# Side-chain replacements in a minibinder against 3-aminobutyryl-CoA ammonia-lyase

The target is 3-aminobutyryl-CoA ammonia-lyase from the Terrabacteria group.

Target sequence: MSETVTATLRARMTQKDAHYGGNLVDGARILQLFGDVVTEITVRMDGDEGLLSGYSEIEFKTPVYVGDYIEVSGLLVGRSRLRRVVEFTARKYIAARYEQGATRAELLGEPVVVCRAVGTAVIPRDAARRPSAGAVGTANADESRAE

Starting binder sequence: DRPEEAAARVRRFIRKYFGDAEIKLDHIEPDDDGAIYLIFSVRHRGRRYNVAADVYPSGMMEMTVYRMQ

Co-folded model of the target and the binder:
């Protein structure tokens, strides 16, 4: 059975993050935050920042605006010798409310998913061979569990 | 050795582990030292799983199984 590894961070979207008209935030900012999350995961697992090699999925679901607060989380969903696969989610939990006033914002009763992604980080061969403080959970071909 | 053989071996073990399941090869990548990295998506009884595996030149296999959200 594989161990659960997660990382989470929160960020407020600022004017530097806007790219499009109407204070719309560039999706690249969300991906940058995903990069921070996967790096935390690989530092905790491997003692190495790794290198994000790519995404197999990216879906931007909801527009993000300057003044929104975003919570980004990552969950380890794959571990191999040199790769760590992470499922990312970004959720808006505070929304700017420009229509109610320039400085108005609302704490959402239910956070809204704004982006989902799956990405992979590559670990240097010599970092991946180092013993960790805890046991590394791997499933051999003869022993694997589904839940 | 060959990527297609490695994929077939891993698919057989996934089938043995899950039984009746939908198994899709999502990614396969030979490393420069002869090991082969593979990713499969599995759907079993309405649940989604990700399987990451390595197949080594020695014939050794390792894989991990994670449930997706």
């Amino acid at each position: 059975m594989s161990e659960t590894v997660t990382a989470t961070l929160r960020a407020r979207m600022t004017q530097k993050d806007a790219h499009y008209g109407g204070n719309l935030v560039d999706g690249a900012r969300i991906l940058q935050l995903f990069g921070d999350v996967v790096t935390e995961i690989t530092v905790r697992m491997d003692g190495d920042e790794g290198l994000l090699s790519g995404y197999s999925e990216i879906e931007f679901k909801t527009p993000v605006y300057v003044g929104d607060y975003i919570e980004v989380s990552g969950l380890l969903v794959g571990r191999s010798r040199l790769r760590r696969v992470v499922e990312f989610t970004a959720r808006k939990y505070i929304a700017a409310r420009y229509e109610q006033g320039a400085t108005r914002a609302e704490l959402l009763g239910e956070p809204v998913v704004v982006c989902r992604a799956v990405g992979t980080a590559v670990i240097p061969r010599d970092a991946a061979r180092r013993p960790s403080a805890g046991a590394v959970g791997t499933a051999n071909a003869d022993e694997s569990r589904a839940e | 050795d060959r990527p297609e053989e490695a994929a077939a071996r891993v698919r057989r073990f996934i089938r043995k582990y899950f039984g009746d399941a939908e198994i899709k090869l999502d990614h396969i990548e030979p490393d420069d030292d002869g090991a082969i990295y593979l990713i499969f998506s599995v759907r079993h009884r309405g649940r989604r799983y990700n399987v990451a595996a390595d197949v080594y030149p020695s014939g050794m296999m390792e894989m991990t199984v994670y449930r997706m959200q």

Every structure and binding outcome below is a computed prediction, and none has been measured.

## V65Y

The starting binder is our first reference, the best design so far against which a replacement is judged. Its V65, on strand 4, only grazes target S2.

The V65Y variant is predicted to lose much of its affinity. It has no reliable placement on the target, so contacts cannot explain the loss, though tyrosine may be too bulky for a valine's space. We keep V65.

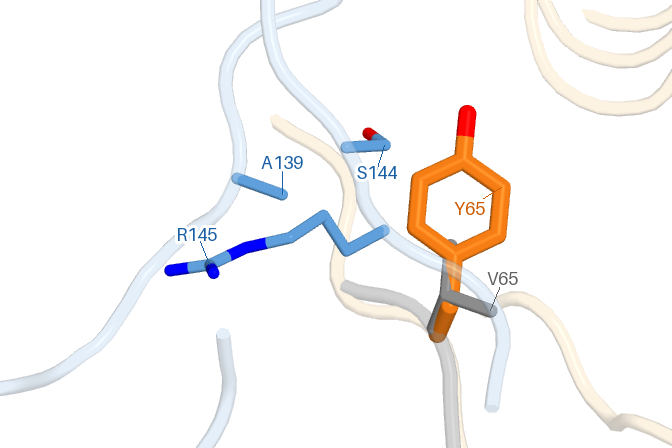
V65Y laid onto the reference pose near target A139, S144 and R145, with the old side chain gray, the new one orange and target residues blue. Dashes in these pictures mark polar contacts in a single prediction; the discussion ignores those that don't recur across predictions.

## D31P

Binder D31, on strand 1, forms salt bridges with target R81 and R83.

After D31P, the binder is expected to bind far more loosely, and its position on the target becomes uncertain. Proline has neither a negative charge nor a backbone NH, so it may both give up the arginine pairing and disturb the strand. D31 stays.

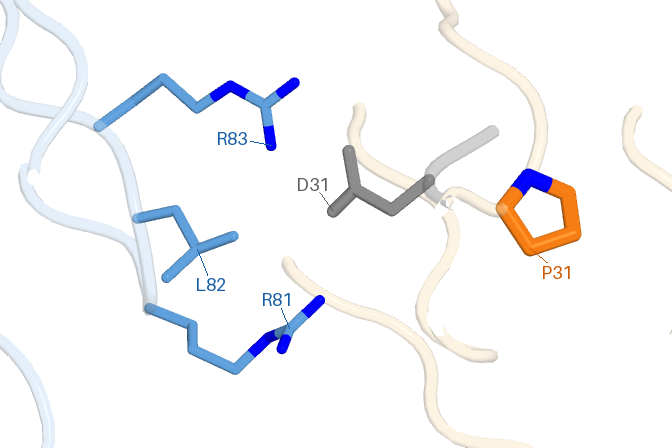
D31P laid onto the reference pose, beside target R81, L82 and R83.

## I39L

On binder strand 2, I39 makes marginal contact with target V85.

The design carrying I39L outperforms the reference in predicted binding. L39 lightly brushes target S56, V85 and T120, while binder Y56 loses its packing against target R81. Leucine is as large as isoleucine but branches farther from the backbone, which may suit this surface better, although such faint contacts explain little. This design becomes the reference.

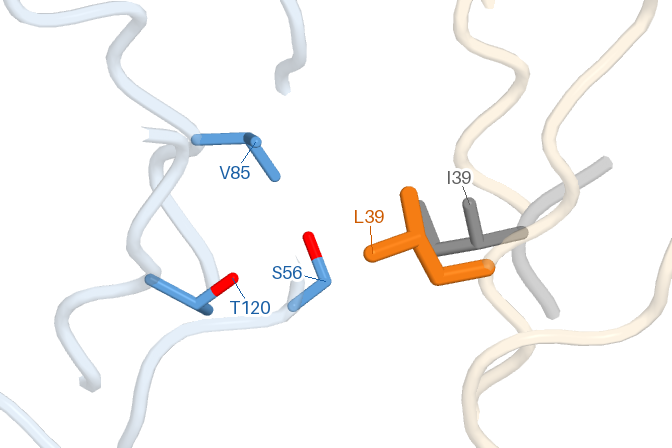
I39L with target S56, V85 and T120.

## Y37F

Binder Y37, also on strand 2, rests against target S80 and R83.

What Y37F does is boost predicted binding. F37 keeps those contacts and adds target T120. The replacement removes only a hydroxyl, so the ring probably does the useful packing and settles more easily without a polar tip to accommodate. Y37F joins I39L in the reference.

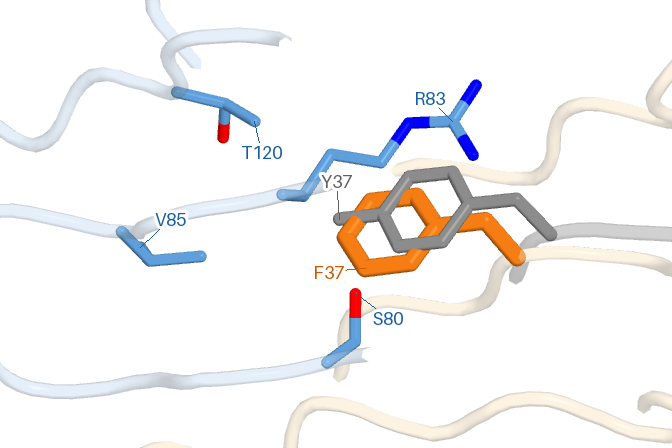
Y37F among target S80, R83, V85 and T120.

## K16R

K16, in binder helix 1, has no lasting contact with the target.

The K16R variant is predicted to keep about the same affinity. R16 just reaches target E143. Exchanging one positive side chain for another at the fringe of the interface probably changes too little to matter, and the reference retains K16.

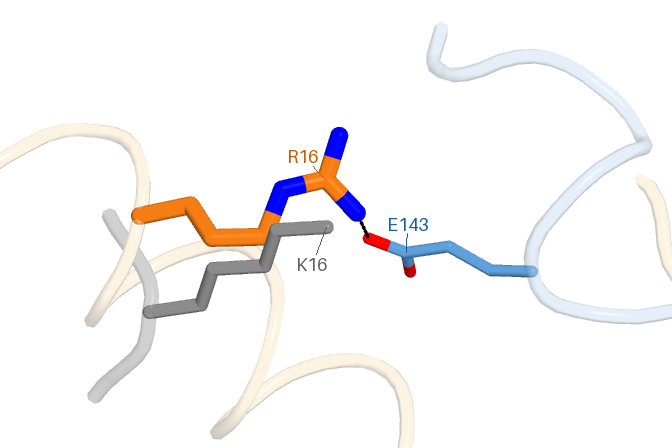
K16R and target E143.

## D54L

Binder D54, on strand 3, hydrogen-bonds to the backbone of target R81.

After D54L, modelled binding is far looser. The binder adopts a different pose, with L54 against target S53, R83 and V122. A leucine side chain cannot hydrogen-bond, which suggests that aspartate helps hold the binder in place in a way the new packing cannot. We keep D54.

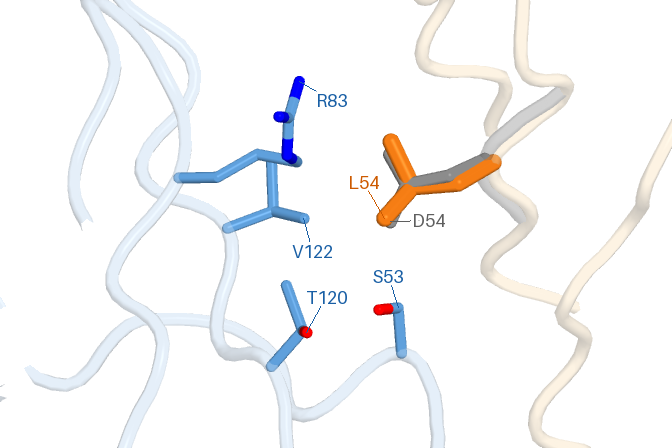
D54L with the binders superimposed, near target S53, R83, T120 and V122.

## D1M

D1 sits in the loop at the binder's N terminus and makes no steady contact with the target.

The design carrying D1M roughly matches the reference in predicted binding. M1 is just as unengaged. Elsewhere, binder D54 gains packing against target R81 and binder D26 loses it against target S56. The terminus seems too remote to have much influence, and the replacement is not carried forward.

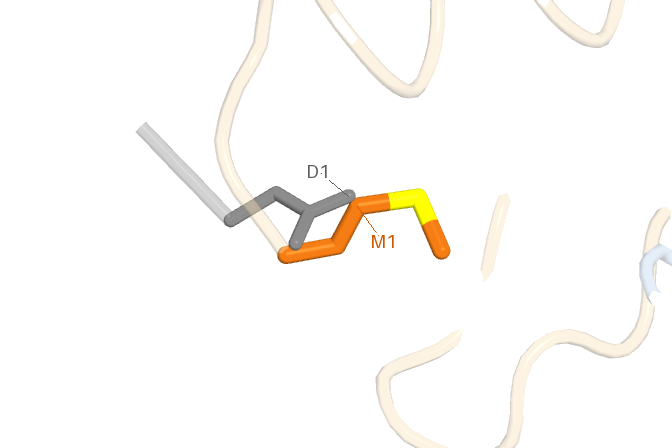
D1M, with no target residue near enough to draw.

## N50Y

On binder strand 3, N50 lies against target V77 and hydrogen-bonds to its backbone.

N50Y sharply reduces computed binding. Y50 still touches V77, but the hydrogen bond is gone and the pose shifts. Binder Y66 gains contact with target R79, while binder D26 leaves target S56 and the backbone of binder Q69 loses its bond to target E87. The large ring probably cannot reproduce the short amide's bonding geometry. N50 stays.

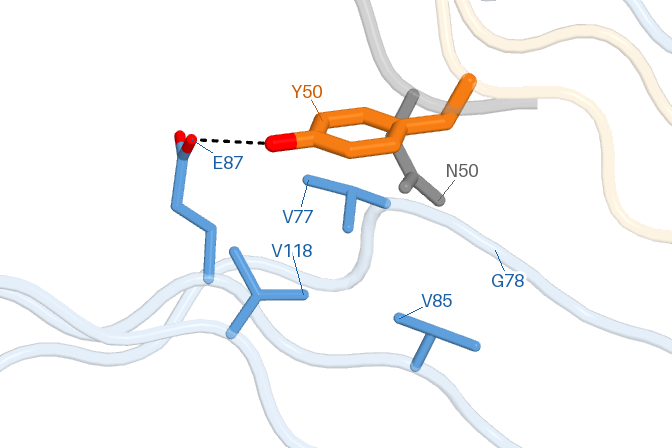
N50Y with target V77, G78, V85, E87 and V118.

## F37E

Back on binder strand 2, F37 packs against target S80, R83 and T120.

The F37E variant is predicted to lose affinity. Yet E37 contacts target S80 through L82, hydrogen-bonds to S80 and the backbones of L82 and R83, and forms a salt bridge with R83. Binder H27, E29 and A35 also gain packing, but binder D31 loses its bridge to R83, and binder D26 and N50 lose packing against target S56 and V77.

Glutamate may compete with D31 for the same arginine while paying to shed its water. With phenylalanine ahead of both tyrosine and glutamate, this position appears to prefer a nonpolar ring. We keep F37.

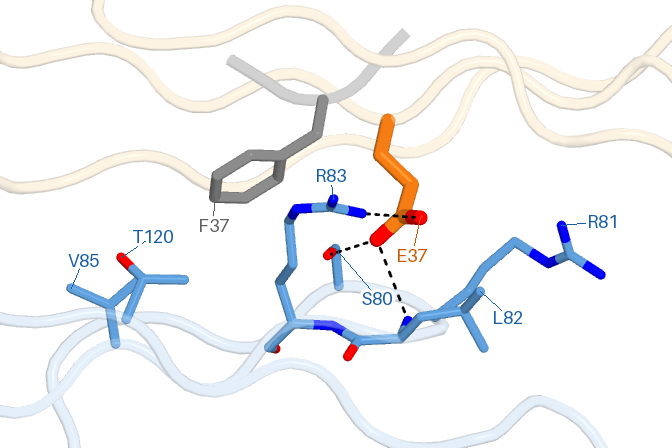
F37E with target S80 through R83, V85 and T120.

## S41A

Farther along binder strand 2, S41 has no persistent target contact.

After S41A, the binder is expected to bind more loosely. A41 has no persistent contact either, so the interface does not explain the result. Alanine's modest tendency to form strands could play a part. The reference retains S41.

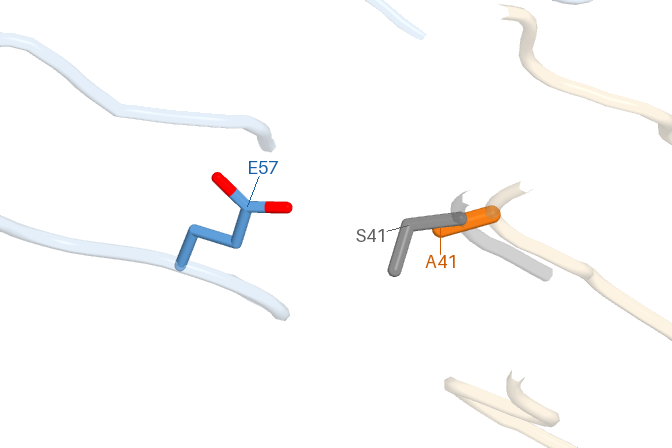
S41A near target E57.

## T64E

Binder T64, on strand 4, leans on target R79 and hydrogen-bonds to its backbone.

The design carrying T64E falls far below the reference in predicted binding. The pose shifts and E64 meets target A135 instead. Binder Y66 picks up contact with R79, but binder N50 loses its bond to the backbone of target V77. Glutamate is probably too long to stand in for threonine's hydroxyl, and the disruption seems to spread to the neighboring strand. T64 stays.

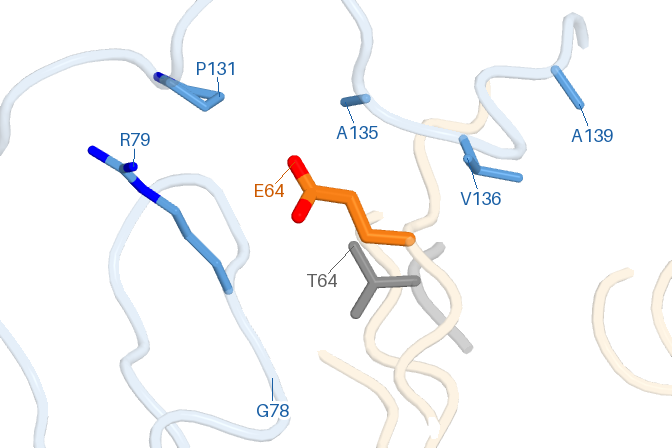
T64E with target G78, R79, P131, A135, V136 and A139.

## E62I

Also on binder strand 4, E62 forms a salt bridge with target R130.

The effect of E62I is a large drop in predicted binding, with no dependable pose to inspect. Isoleucine cannot pair with arginine, so the lost charge is a plausible cause. We keep E62.

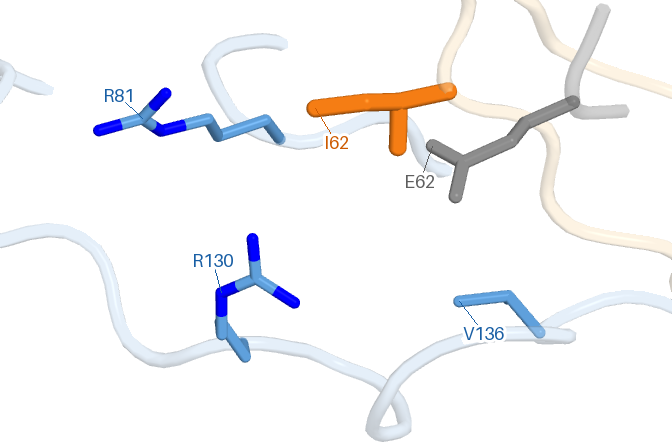
E62I with target R81, R130 and V136.

## Y66W

Y66, on binder strand 4, lies across target L76, V77 and G78.

The Y66W variant suffers a large loss of computed affinity, and its placement is unresolved. Glycine has no side chain, which lets a ring approach the target strand closely. Tryptophan's wider ring system may not fit where tyrosine does. Y66 stays.

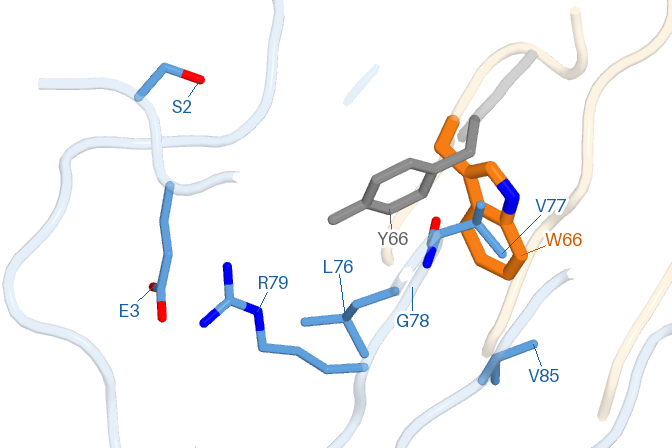
Y66W with target S2, E3, L76 through R79 and V85.

## M68H

M68, in the binder's C-terminal loop, nestles against target V77 and E87.

After M68H, the binder is predicted to bind far more loosely, and no trustworthy pose emerges. Histidine is more polar and less pliable than methionine, so it may be a poor partner for the nonpolar V77. The reference retains M68.

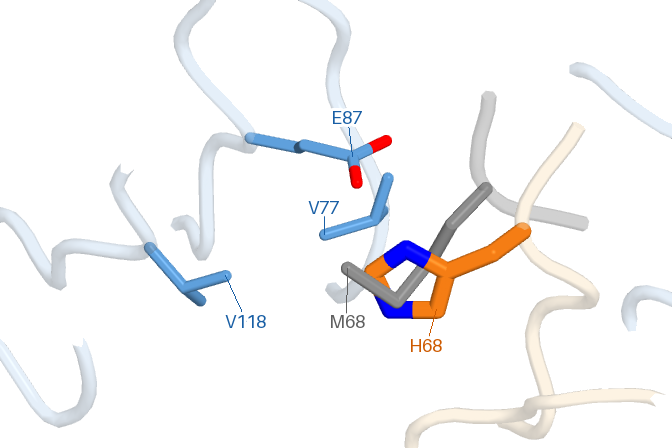
M68H with target V77, E87 and V118.

## M68F

This design puts phenylalanine in place of the same binder M68, which contacts target V77 and E87.

The binder carrying M68F underperforms the reference in modelled binding. F68 keeps those contacts and adds target V118. However, binder N50 and T64 lose packing against target V77 and R79, and binder Q69 loses its backbone bond to target E87. The setback is smaller than with histidine, suggesting that nonpolar character helps here but a flexible chain fits better than either ring. M68 stays.

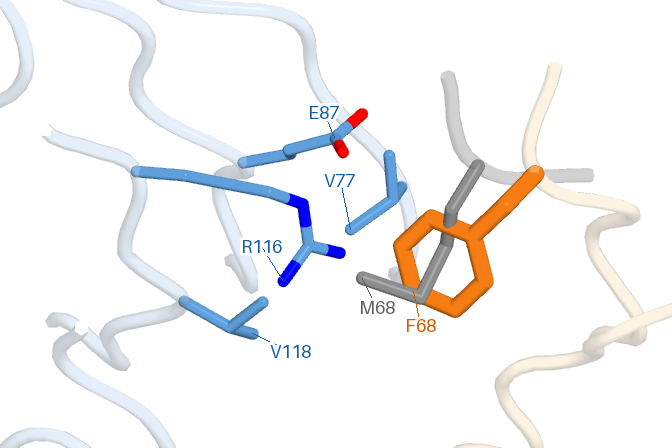
M68F with target V77, E87, R116 and V118.

## E29Q

Binder E29, on strand 1, forms a salt bridge with target R83.

What E29Q does is strengthen predicted binding. Q29 only skims R83, and binder T64 loses its packing against target R79, so the contacts do not account for the gain. Since binder D31 already pairs with R83, neutralizing E29 may ease repulsion between neighboring acids at little cost. E29Q is carried into the reference.

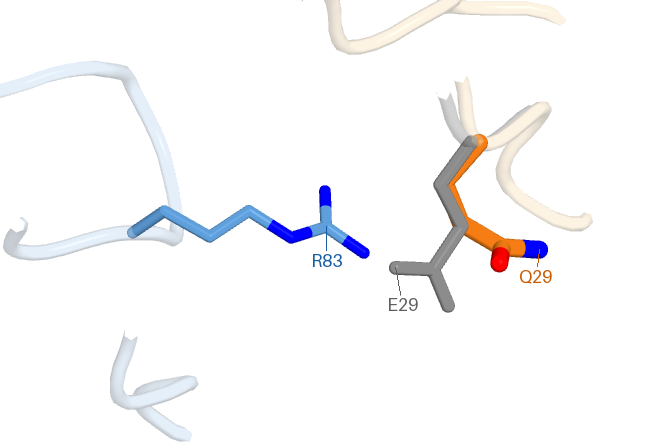
E29Q beside target R83.

## A35R

On binder strand 2, A35 makes only glancing contact with target R81.

The A35R variant is predicted to lose much of its affinity and has no well-defined position on the target. A long, positive side chain beside R81 could bring both crowding and repulsion. We keep A35.

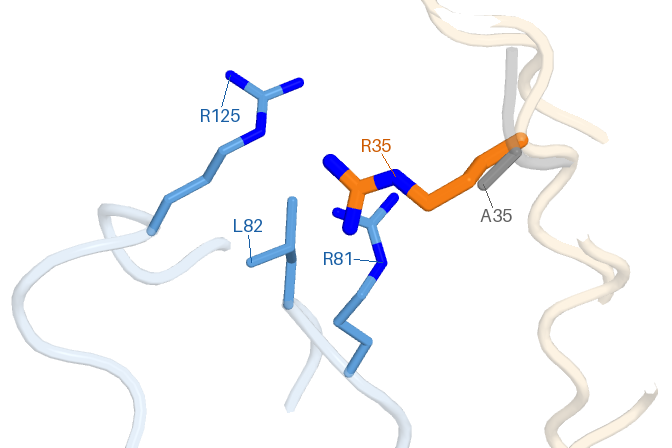
A35R laid onto the reference pose, near target R81, L82 and R125.

## E29Q+Y37F+I39L

The best design overall carries E29Q+Y37F+I39L. It is predicted to bind far better than the starting binder, and its interface is modelled with confidence.

Final binder sequence: DRPEEAAARVRRFIRKYFGDAEIKLDHIQPDDDGAIFLLFSVRHRGRRYNVAADVYPSGMMEMTVYRMQ

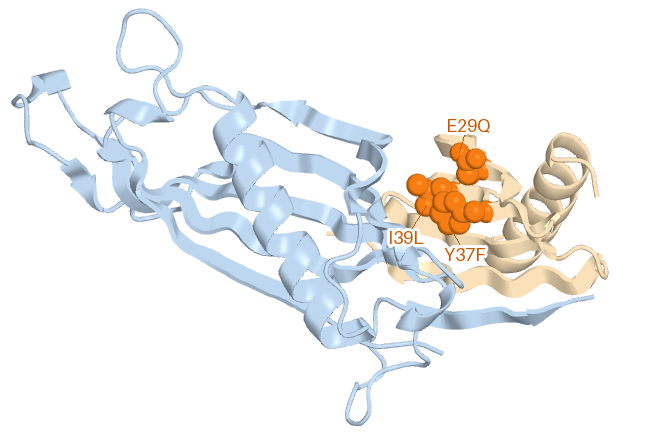
The whole complex, with the target pale blue, the binder pale orange and the E29Q+Y37F+I39L side chains as orange spheres.

## What this target wants from a binder

The predictions favor short polar side chains that hydrogen-bond to the target's backbone: binder N50 to V77, T64 to R79 and D54 to R81. Each replacement tried at these positions moves the pose and greatly weakens predicted binding. Along the same target stretch, binder A52 sits against G78, Y66 covers L76 through G78, and M68 meets V77 and E87. Tyrosine is preferred to tryptophan at 66, and methionine to either ring tried at 68.

On binder strand 2, the models favor nonpolar side chains of the right shape, with F37 against target S80 and R83, and L39 against target V85.

They also favor acids facing the target's arginines. In the final complex, binder D31 pairs with R81 and R83, D32 with R125, and D33 with R81 and R125, though D32 and D33 are never varied. Binder E62 pairs with R145 here, rather than its earlier partner R130. More negative charge is not always better, since neutral residues beat glutamate at binder positions 29 and 37 even though it forms a salt bridge at each.

Finally, the predictions argue against proline at binder position 31, arginine at 35, alanine at 41, isoleucine at 62 and tyrosine at 65. As A35, S41 and V65 show, a binder residue with little or no target contact is not necessarily free to change.